The target was the ChsH2 C-terminal OB-fold domain-containing protein from Nocardiaceae.

Target sequence (possibly one domain of the protein): MTAILSIPLAPVCRDAQTAEFFDGTARGEFLLRENIGTGELLAPQAAVPDDADYRWMPASGRGRIISWTTVYGRNAERTVVPQHILAVVELDEGPWWWTRLVTDGTEPLTGASVHAEFHKSGEADEHEYVPVFVLD

Starting minibinder: RKFYAEVEMYKKDGLYIASISLLFIKKKEPQTVELKAKSLKELLEFIEKLAKSNDAEIINLRFVELN

All structures and effects described here came from computational predictions of the interface, and none was measured.

## Leu35 to Lys

Changing Leu35 to Lys, in the binder's third strand, was predicted to impair binding. The leucine had rested against the target's Val88 and Trp96, and with lysine there the binder could not be placed reliably. A charged amine was probably a poor match for that nonpolar patch. The starting design remained the current lead.

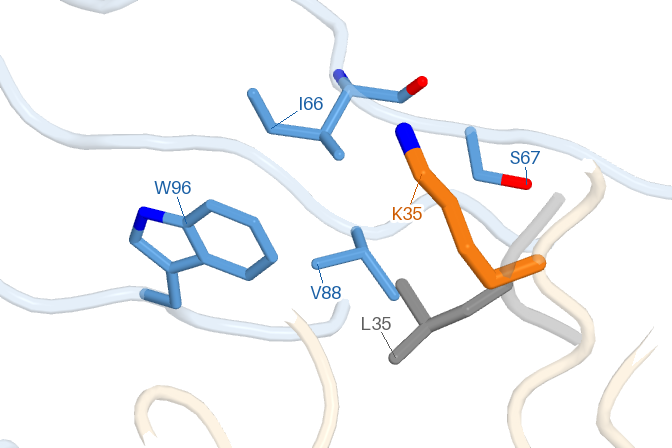
Leu35 to Lys, overlaid on the earlier pose, with the old side chain in gray, the new one in orange and target Ile66, Ser67, Val88 and Trp96 in blue. These views use one predicted model apiece and draw its polar contacts as dashes; the description keeps to bonds found in a majority of the models.

## Leu50 to Pro

With Leu50 to Pro in the binder's helix, the mutant was predicted to bind more weakly. Leu50 had lain against the target's Trp96 and Trp98, whereas the mutant had no dependable binding mode. Proline has less reach and lacks a backbone NH, so it may have both uncovered the tryptophans and distorted the helix.

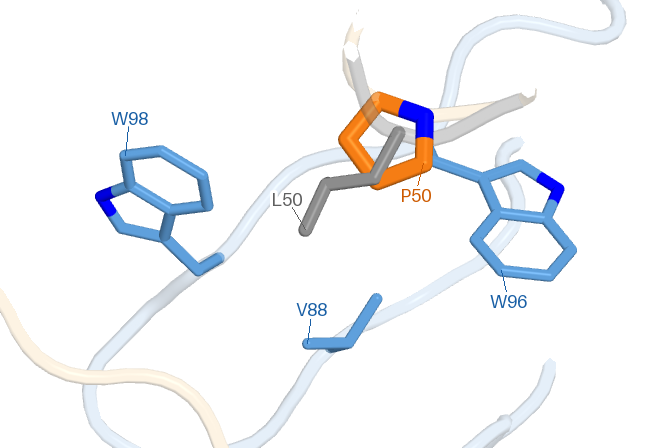
Leu50 to Pro, overlaid on the earlier pose, beside target Val88, Trp96 and Trp98.

## Lys36 to Tyr

Lys36 to Tyr, in the binder's third strand, was predicted to be harmful. The lysine had only grazed the target's Ser67 and Trp68, yet tyrosine left the complex uncertain. Such faint contacts did not explain the result, though a rigid ring may have been awkward beside the target's strand.

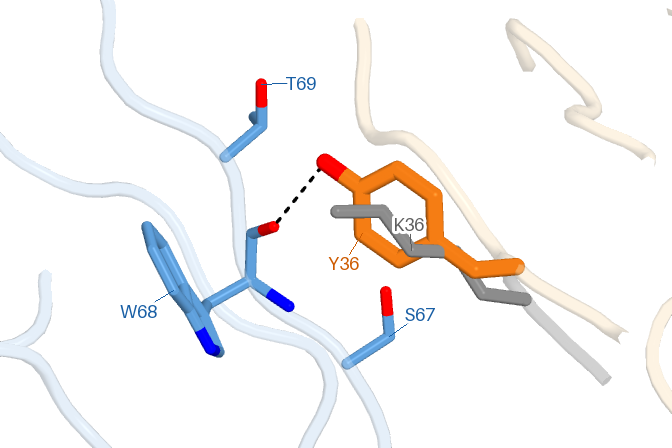
Lys36 to Tyr, with target Ser67, Trp68 and Thr69.

## Lys36 to Glu

At the same binder position, Lys36 to Glu was predicted to diminish binding. The lysine's light touch on target Ser67 and Trp68 gave way to a model too uncertain to interpret. The reversal of charge was one possible cause, but no contact pointed to it.

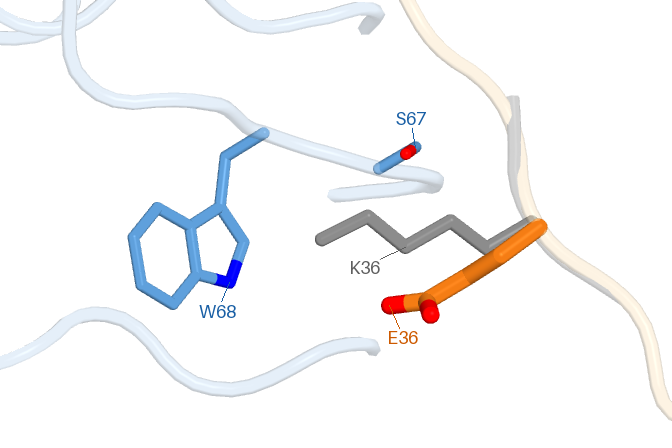
Lys36 to Glu, overlaid on the earlier pose, near target Ser67 and Trp68.

## Leu50 to Ile

The mutant carrying Leu50 to Ile in the binder's helix was predicted to bind worse. Where leucine had fitted against target Trp96 and Trp98, its isomer yielded no trustworthy complex. Isoleucine is similarly hydrophobic but branches closer to the backbone and suits helices less well, which suggested that shape mattered here.

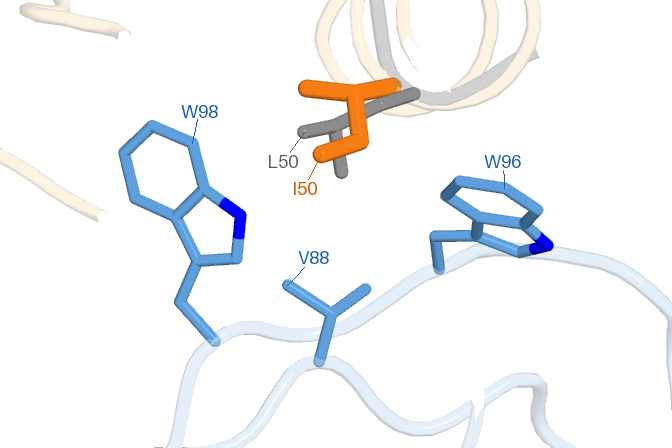
Leu50 to Ile, with target Val88, Trp96 and Trp98.

## Glu34 to Ile

Changing Glu34 to Ile, in the binder's third strand, was predicted to improve binding. Glutamate had leaned on the target's Thr69 and made a backbone hydrogen bond to its Ser67. Isoleucine kept the Thr69 contact, while in this model the bond to Ser67 came from the backbone of binder Lys36. A beta-branched, uncharged residue plausibly suited both the strand and the threonine's methyl group.

Elsewhere, binder Thr32 gained a backbone hydrogen bond to target Trp98 and binder Phe46 reached target Ile66, although the binder's Leu22, Val33 and Asn54 gave up some contact. This mutant became the current lead.

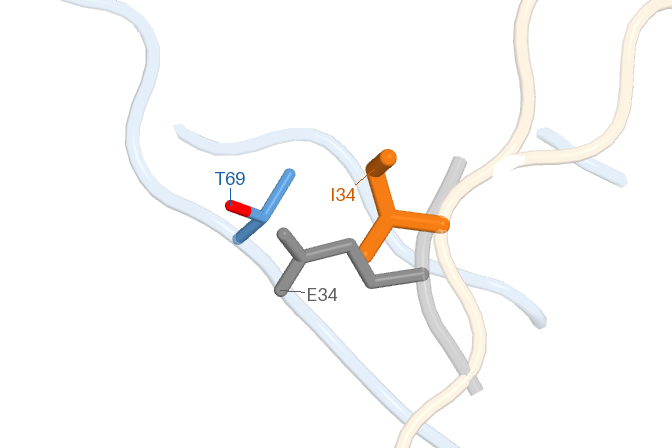
Glu34 to Ile, next to target Thr69.

## Asn54 to Asp

Asn54 to Asp, at the end of the binder's helix, was predicted to be very harmful. Asparagine had formed a hydrogen bond with the target's Gln45, and no convincing arrangement emerged with aspartate. The two are nearly the same size, so the likely problem was trading an amide that can donate hydrogen bonds for a charged group that only accepts them.

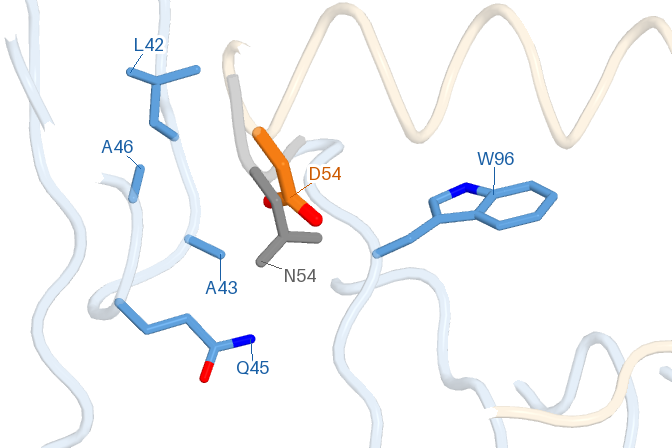
Asn54 to Asp, overlaid on the earlier pose, among target Leu42, Ala43, Gln45, Ala46 and Trp96.

## Asp55 to Lys

In the loop after the binder's helix, Asp55 to Lys was predicted to boost binding. Aspartate had only skimmed the target's Leu42, Ala47 and Pro49, whereas lysine settled against Leu42 and Ala47. Its long hydrocarbon stem probably suited them, and its charge may have complemented the nearby target Glu40.

The binder's Leu22 and Leu50 also gained contact with target Trp98, and its Asn54 formed a backbone hydrogen bond with target Ala47, while the backbone bonds from binder Thr32 and Lys36 disappeared. Lys55 joined Ile34 in the current lead.

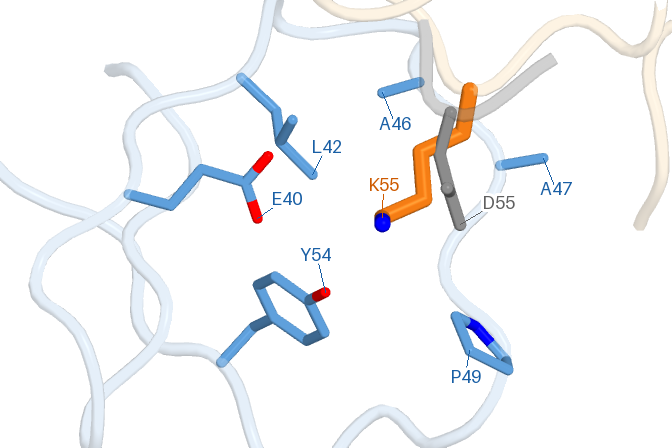
Asp55 to Lys, with target Glu40, Leu42, Ala47 and Pro49 among its neighbours.

## Arg1 to Leu

At the binder's N-terminus, Arg1 to Leu was predicted to leave binding about the same. Arginine had hydrogen-bonded to the target's Gln17 and rested on its Ala47, and leucine kept only the latter contact. The bond to Gln17 therefore seemed dispensable. The substitution was not carried forward.

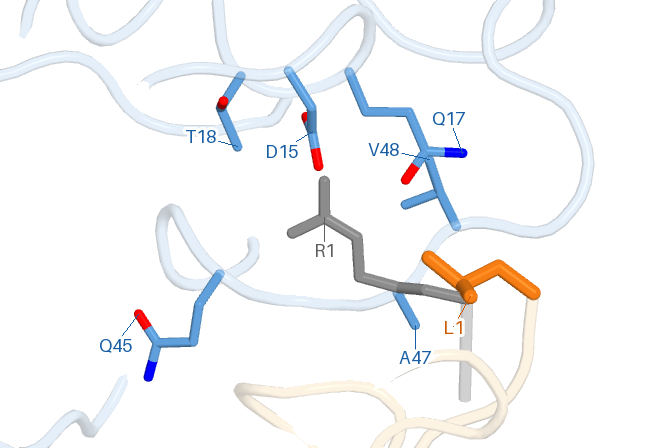
Arg1 to Leu, near target residues including Gln17, Gln45 and Ala47.

## Val33 to Thr

With Val33 to Thr in the binder's third strand, the mutant was predicted to bind more weakly. Threonine kept valine's contact with target Trp98 and also touched target Val88. However, binder Ile34 lost a backbone hydrogen bond to target Ser67, which binder Lys36 picked up, and binder Asn54 lost its bonds to target Ala47 and Trp96. A hydroxyl in these nonpolar surroundings may have been costly despite the similar shape.

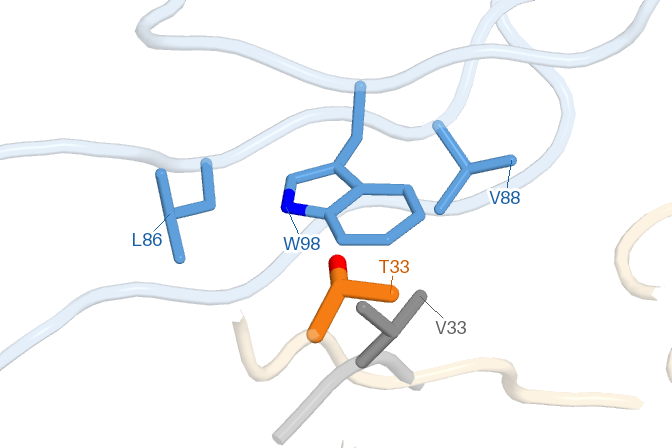
Val33 to Thr, facing target Leu86, Val88 and Trp98.

## Lys2 to Ile

Lys2 to Ile, in the binder's N-terminal loop, was predicted to be harmless but no real help. Both side chains merely brushed the target's Ala47, as might be expected of a peripheral site. The binder's Arg1 and Phe24 gained contact with target Gln45, while hydrogen bonds to target Gln17 and Ser67 dropped out. The current lead kept Lys2.

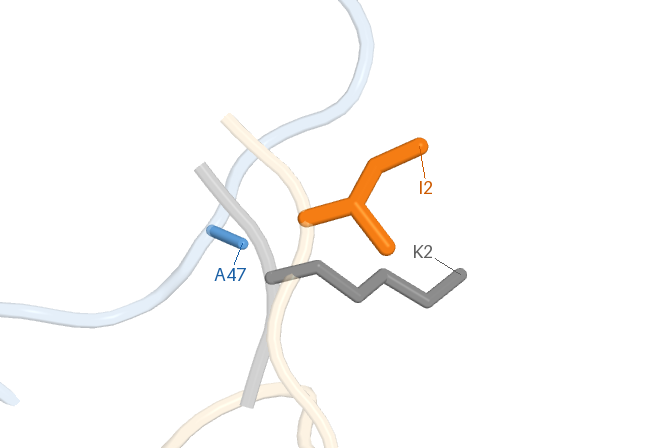
Lys2 to Ile, beside target Ala47.

## Lys36 to Met

The mutant with Lys36 to Met in the binder's third strand was predicted to bind about as well as the current lead. Lysine had by now formed a hydrogen bond to the backbone of target Trp68, and methionine made no lasting contact. Meanwhile binder Val33 reached target Leu86 and Val88, binder Lys49 bonded to target Gly94, and binder Phe46 left target Ile66.

The positive charge thus appeared unnecessary in this background. Methionine may have been tolerated, unlike tyrosine and glutamate earlier, because it is slender and not acidic. Lys36 was retained.

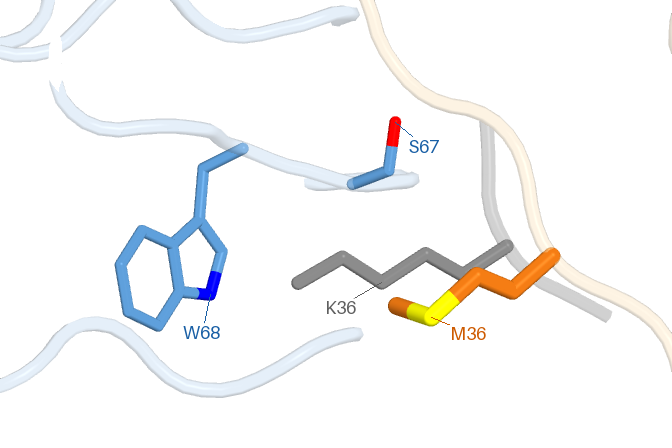
Lys36 to Met, with target Ser67 and Trp68.

## Leu50 to Ala

Changing Leu50 to Ala in the binder's helix was predicted to impair binding severely. Leucine had covered the target's Trp96 and Trp98, and the mutant found no well-defined position on the target. Because alanine favors helices, lost packing was the likelier cause. Together with proline and isoleucine, it suggested that the site needed both the reach and the shape of leucine.

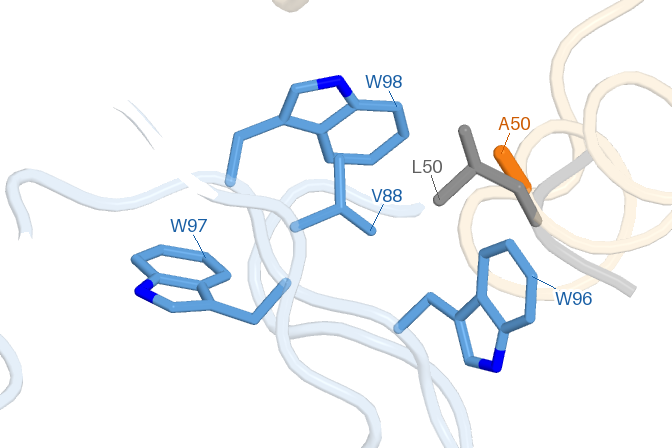
Leu50 to Ala, facing target Val88, Trp96, Trp97 and Trp98.

## Val33 to Trp

In the binder's third strand, Val33 to Trp was predicted to diminish binding sharply. Valine had sat against target Trp98, but with tryptophan the chains could not be docked with any certainty. The large indole probably did not fit. Taken with the threonine mutant, this pointed to a site that was both tight and nonpolar.

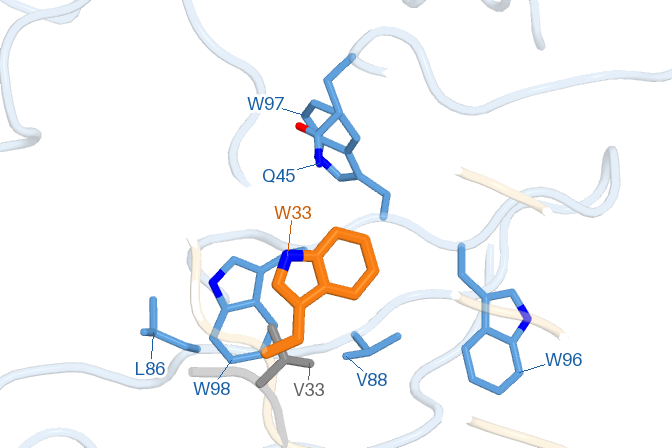
Val33 to Trp, among target residues including Leu86, Val88, Trp96 and Trp98.

## Phe3 to Leu

With Phe3 to Leu in the binder's first strand, the mutant was predicted to bind more tightly. Phenylalanine had lain against the target's Gln45. Leucine met the target's Trp98 instead, and binder Phe24 took over at Gln45. Binder Val33 also gained target Leu86 and Val88, while contacts were lost from the binder's Lys36, Phe46 and Leu50 to the target's Trp68, Ile66 and Trp98, respectively.

The smaller side chain may have let the binder's sheet settle better over the hydrophobic patch. The current lead now carried Leu3, Ile34 and Lys55.

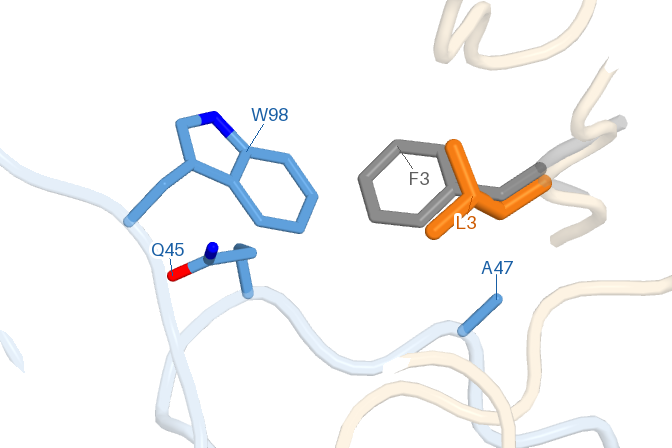
Phe3 to Leu, with target Gln45, Ala47 and Trp98.

## Lys49 to Arg

Lys49 to Arg, in the binder's helix, was predicted to be harmful. Lysine had stretched along the target's Trp96 and hydrogen-bonded to the backbone of its Gly94. Arginine stayed on Trp96 but exchanged that bond for a salt bridge with target Glu90.

Binder Val33 came away from target Leu86 and Val88, although the binder's Lys36 and Phe46 regained the target's Ser67 and Ile66. The new salt bridge apparently did not repay the lost bond and packing.

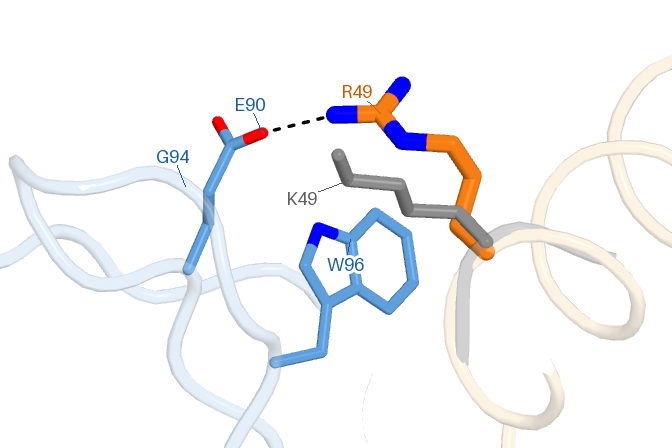
Lys49 to Arg, beside target Glu90, Gly94 and Trp96.

## Lys49 to Ser

The mutant carrying Lys49 to Ser at the same helix position was predicted to bind far worse. Its model offered no reliable contacts to compare with those of lysine on target Gly94 and Trp96. Serine was presumably too short to cover the ring or reach the backbone. Since arginine had also fallen short, the geometry of lysine seemed to matter beyond its charge.

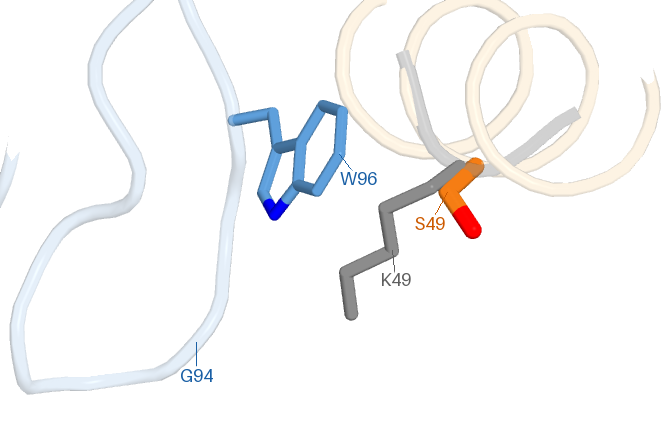
Lys49 to Ser, overlaid on the earlier pose, near target Gly94 and Trp96.

## Ser53 to Phe

Near the end of the binder's helix, Ser53 to Phe was predicted to impair binding greatly. Serine had nestled against the target's Pro95 and Trp96, hydrogen-bonding to the backbone of Trp96 while its own backbone paired with that of target Ala43. The mutant's placement was unresolved. Phenylalanine removed the hydroxyl and probably blocked this close approach with its ring.

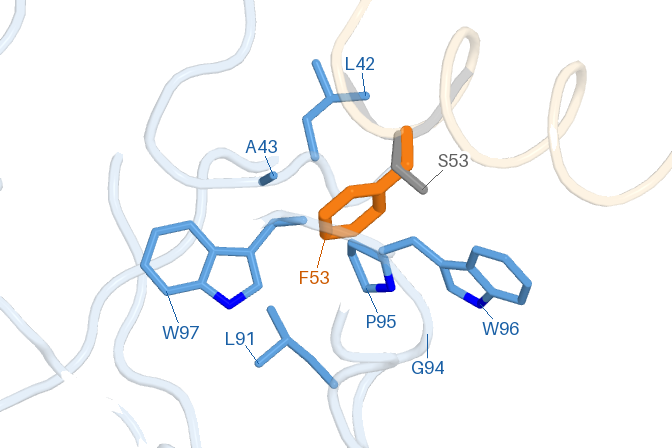
Ser53 to Phe, overlaid on the earlier pose, among target residues including Ala43, Pro95 and Trp96.

## Leu35 to Phe

With Leu35 to Phe in the binder's third strand, the mutant was predicted to bind much more weakly. Leucine had touched target Val88 in the current lead, and phenylalanine produced no credible complex. Alongside the lysine mutant, this suggested that the position needed a nonpolar side chain but had little room for a rigid ring.

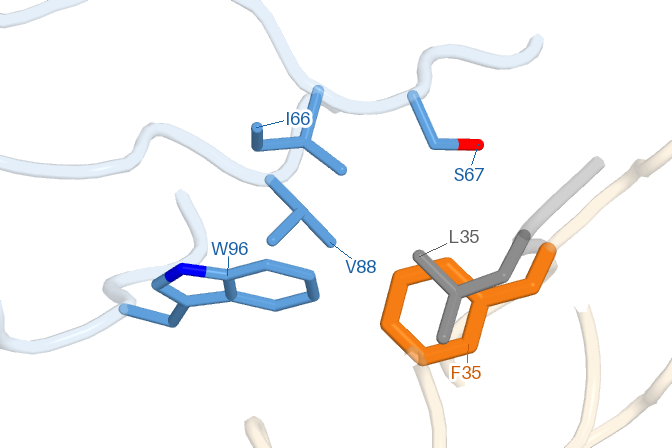
Leu35 to Phe, with target Ile66, Ser67, Val88 and Trp96.

## Overall design and target preferences

The best design of the series combined Phe3 to Leu, Glu34 to Ile and Asp55 to Lys. It was predicted to bind far more tightly than the starting design, and its interface was modelled with confidence.

Final sequence: RKLYAEVEMYKKDGLYIASISLLFIKKKEPQTVILKAKSLKELLEFIEKLAKSNKAEIINLRFVELN

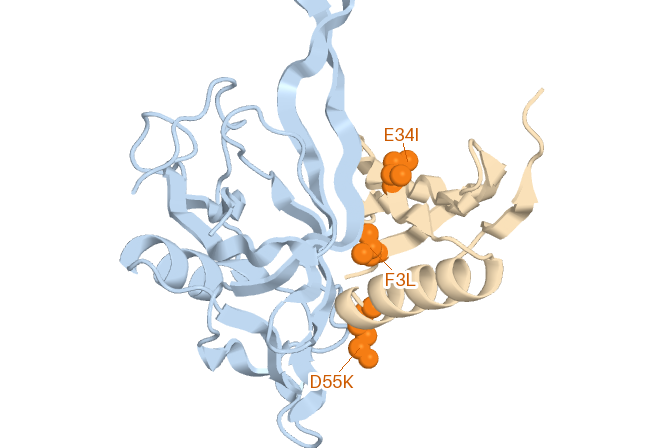
The whole final complex, with the target in pale blue, the binder in pale orange and the side chains that differ from the start as orange spheres.

The predictions favored a binder that covered the target's Leu86, Val88, Trp96 and Trp98 with closely fitted hydrophobic side chains. On the binder, that meant leucine at positions 3, 35 and 50 and valine at 33, with isoleucine at 34 against target Thr69 and its backbone bonded to target Ser67. The binder's Leu22, Phe24, Gln31 and Phe46 also lined the interface but were never varied.

In and just after the binder's helix, the predictions favored specific polar residues: Lys49 to lie along target Trp96 and reach Gly94, a small Ser53 to approach the target's backbone, and a neutral Asn54 to bond with target Gln45 and Trp96. Binder Lys55 covered target Leu42 and Ala47 and, in the final model, formed a salt bridge with target Glu40.

Binder positions 1 and 2 tolerated aliphatic residues, and 36 accepted methionine but not tyrosine or glutamate. The predictions argued against polar groups at 33 or 35, aromatic rings at 33, 35 or 53, acids at 54 or 55, and even conservative substitutions at 49 or 50.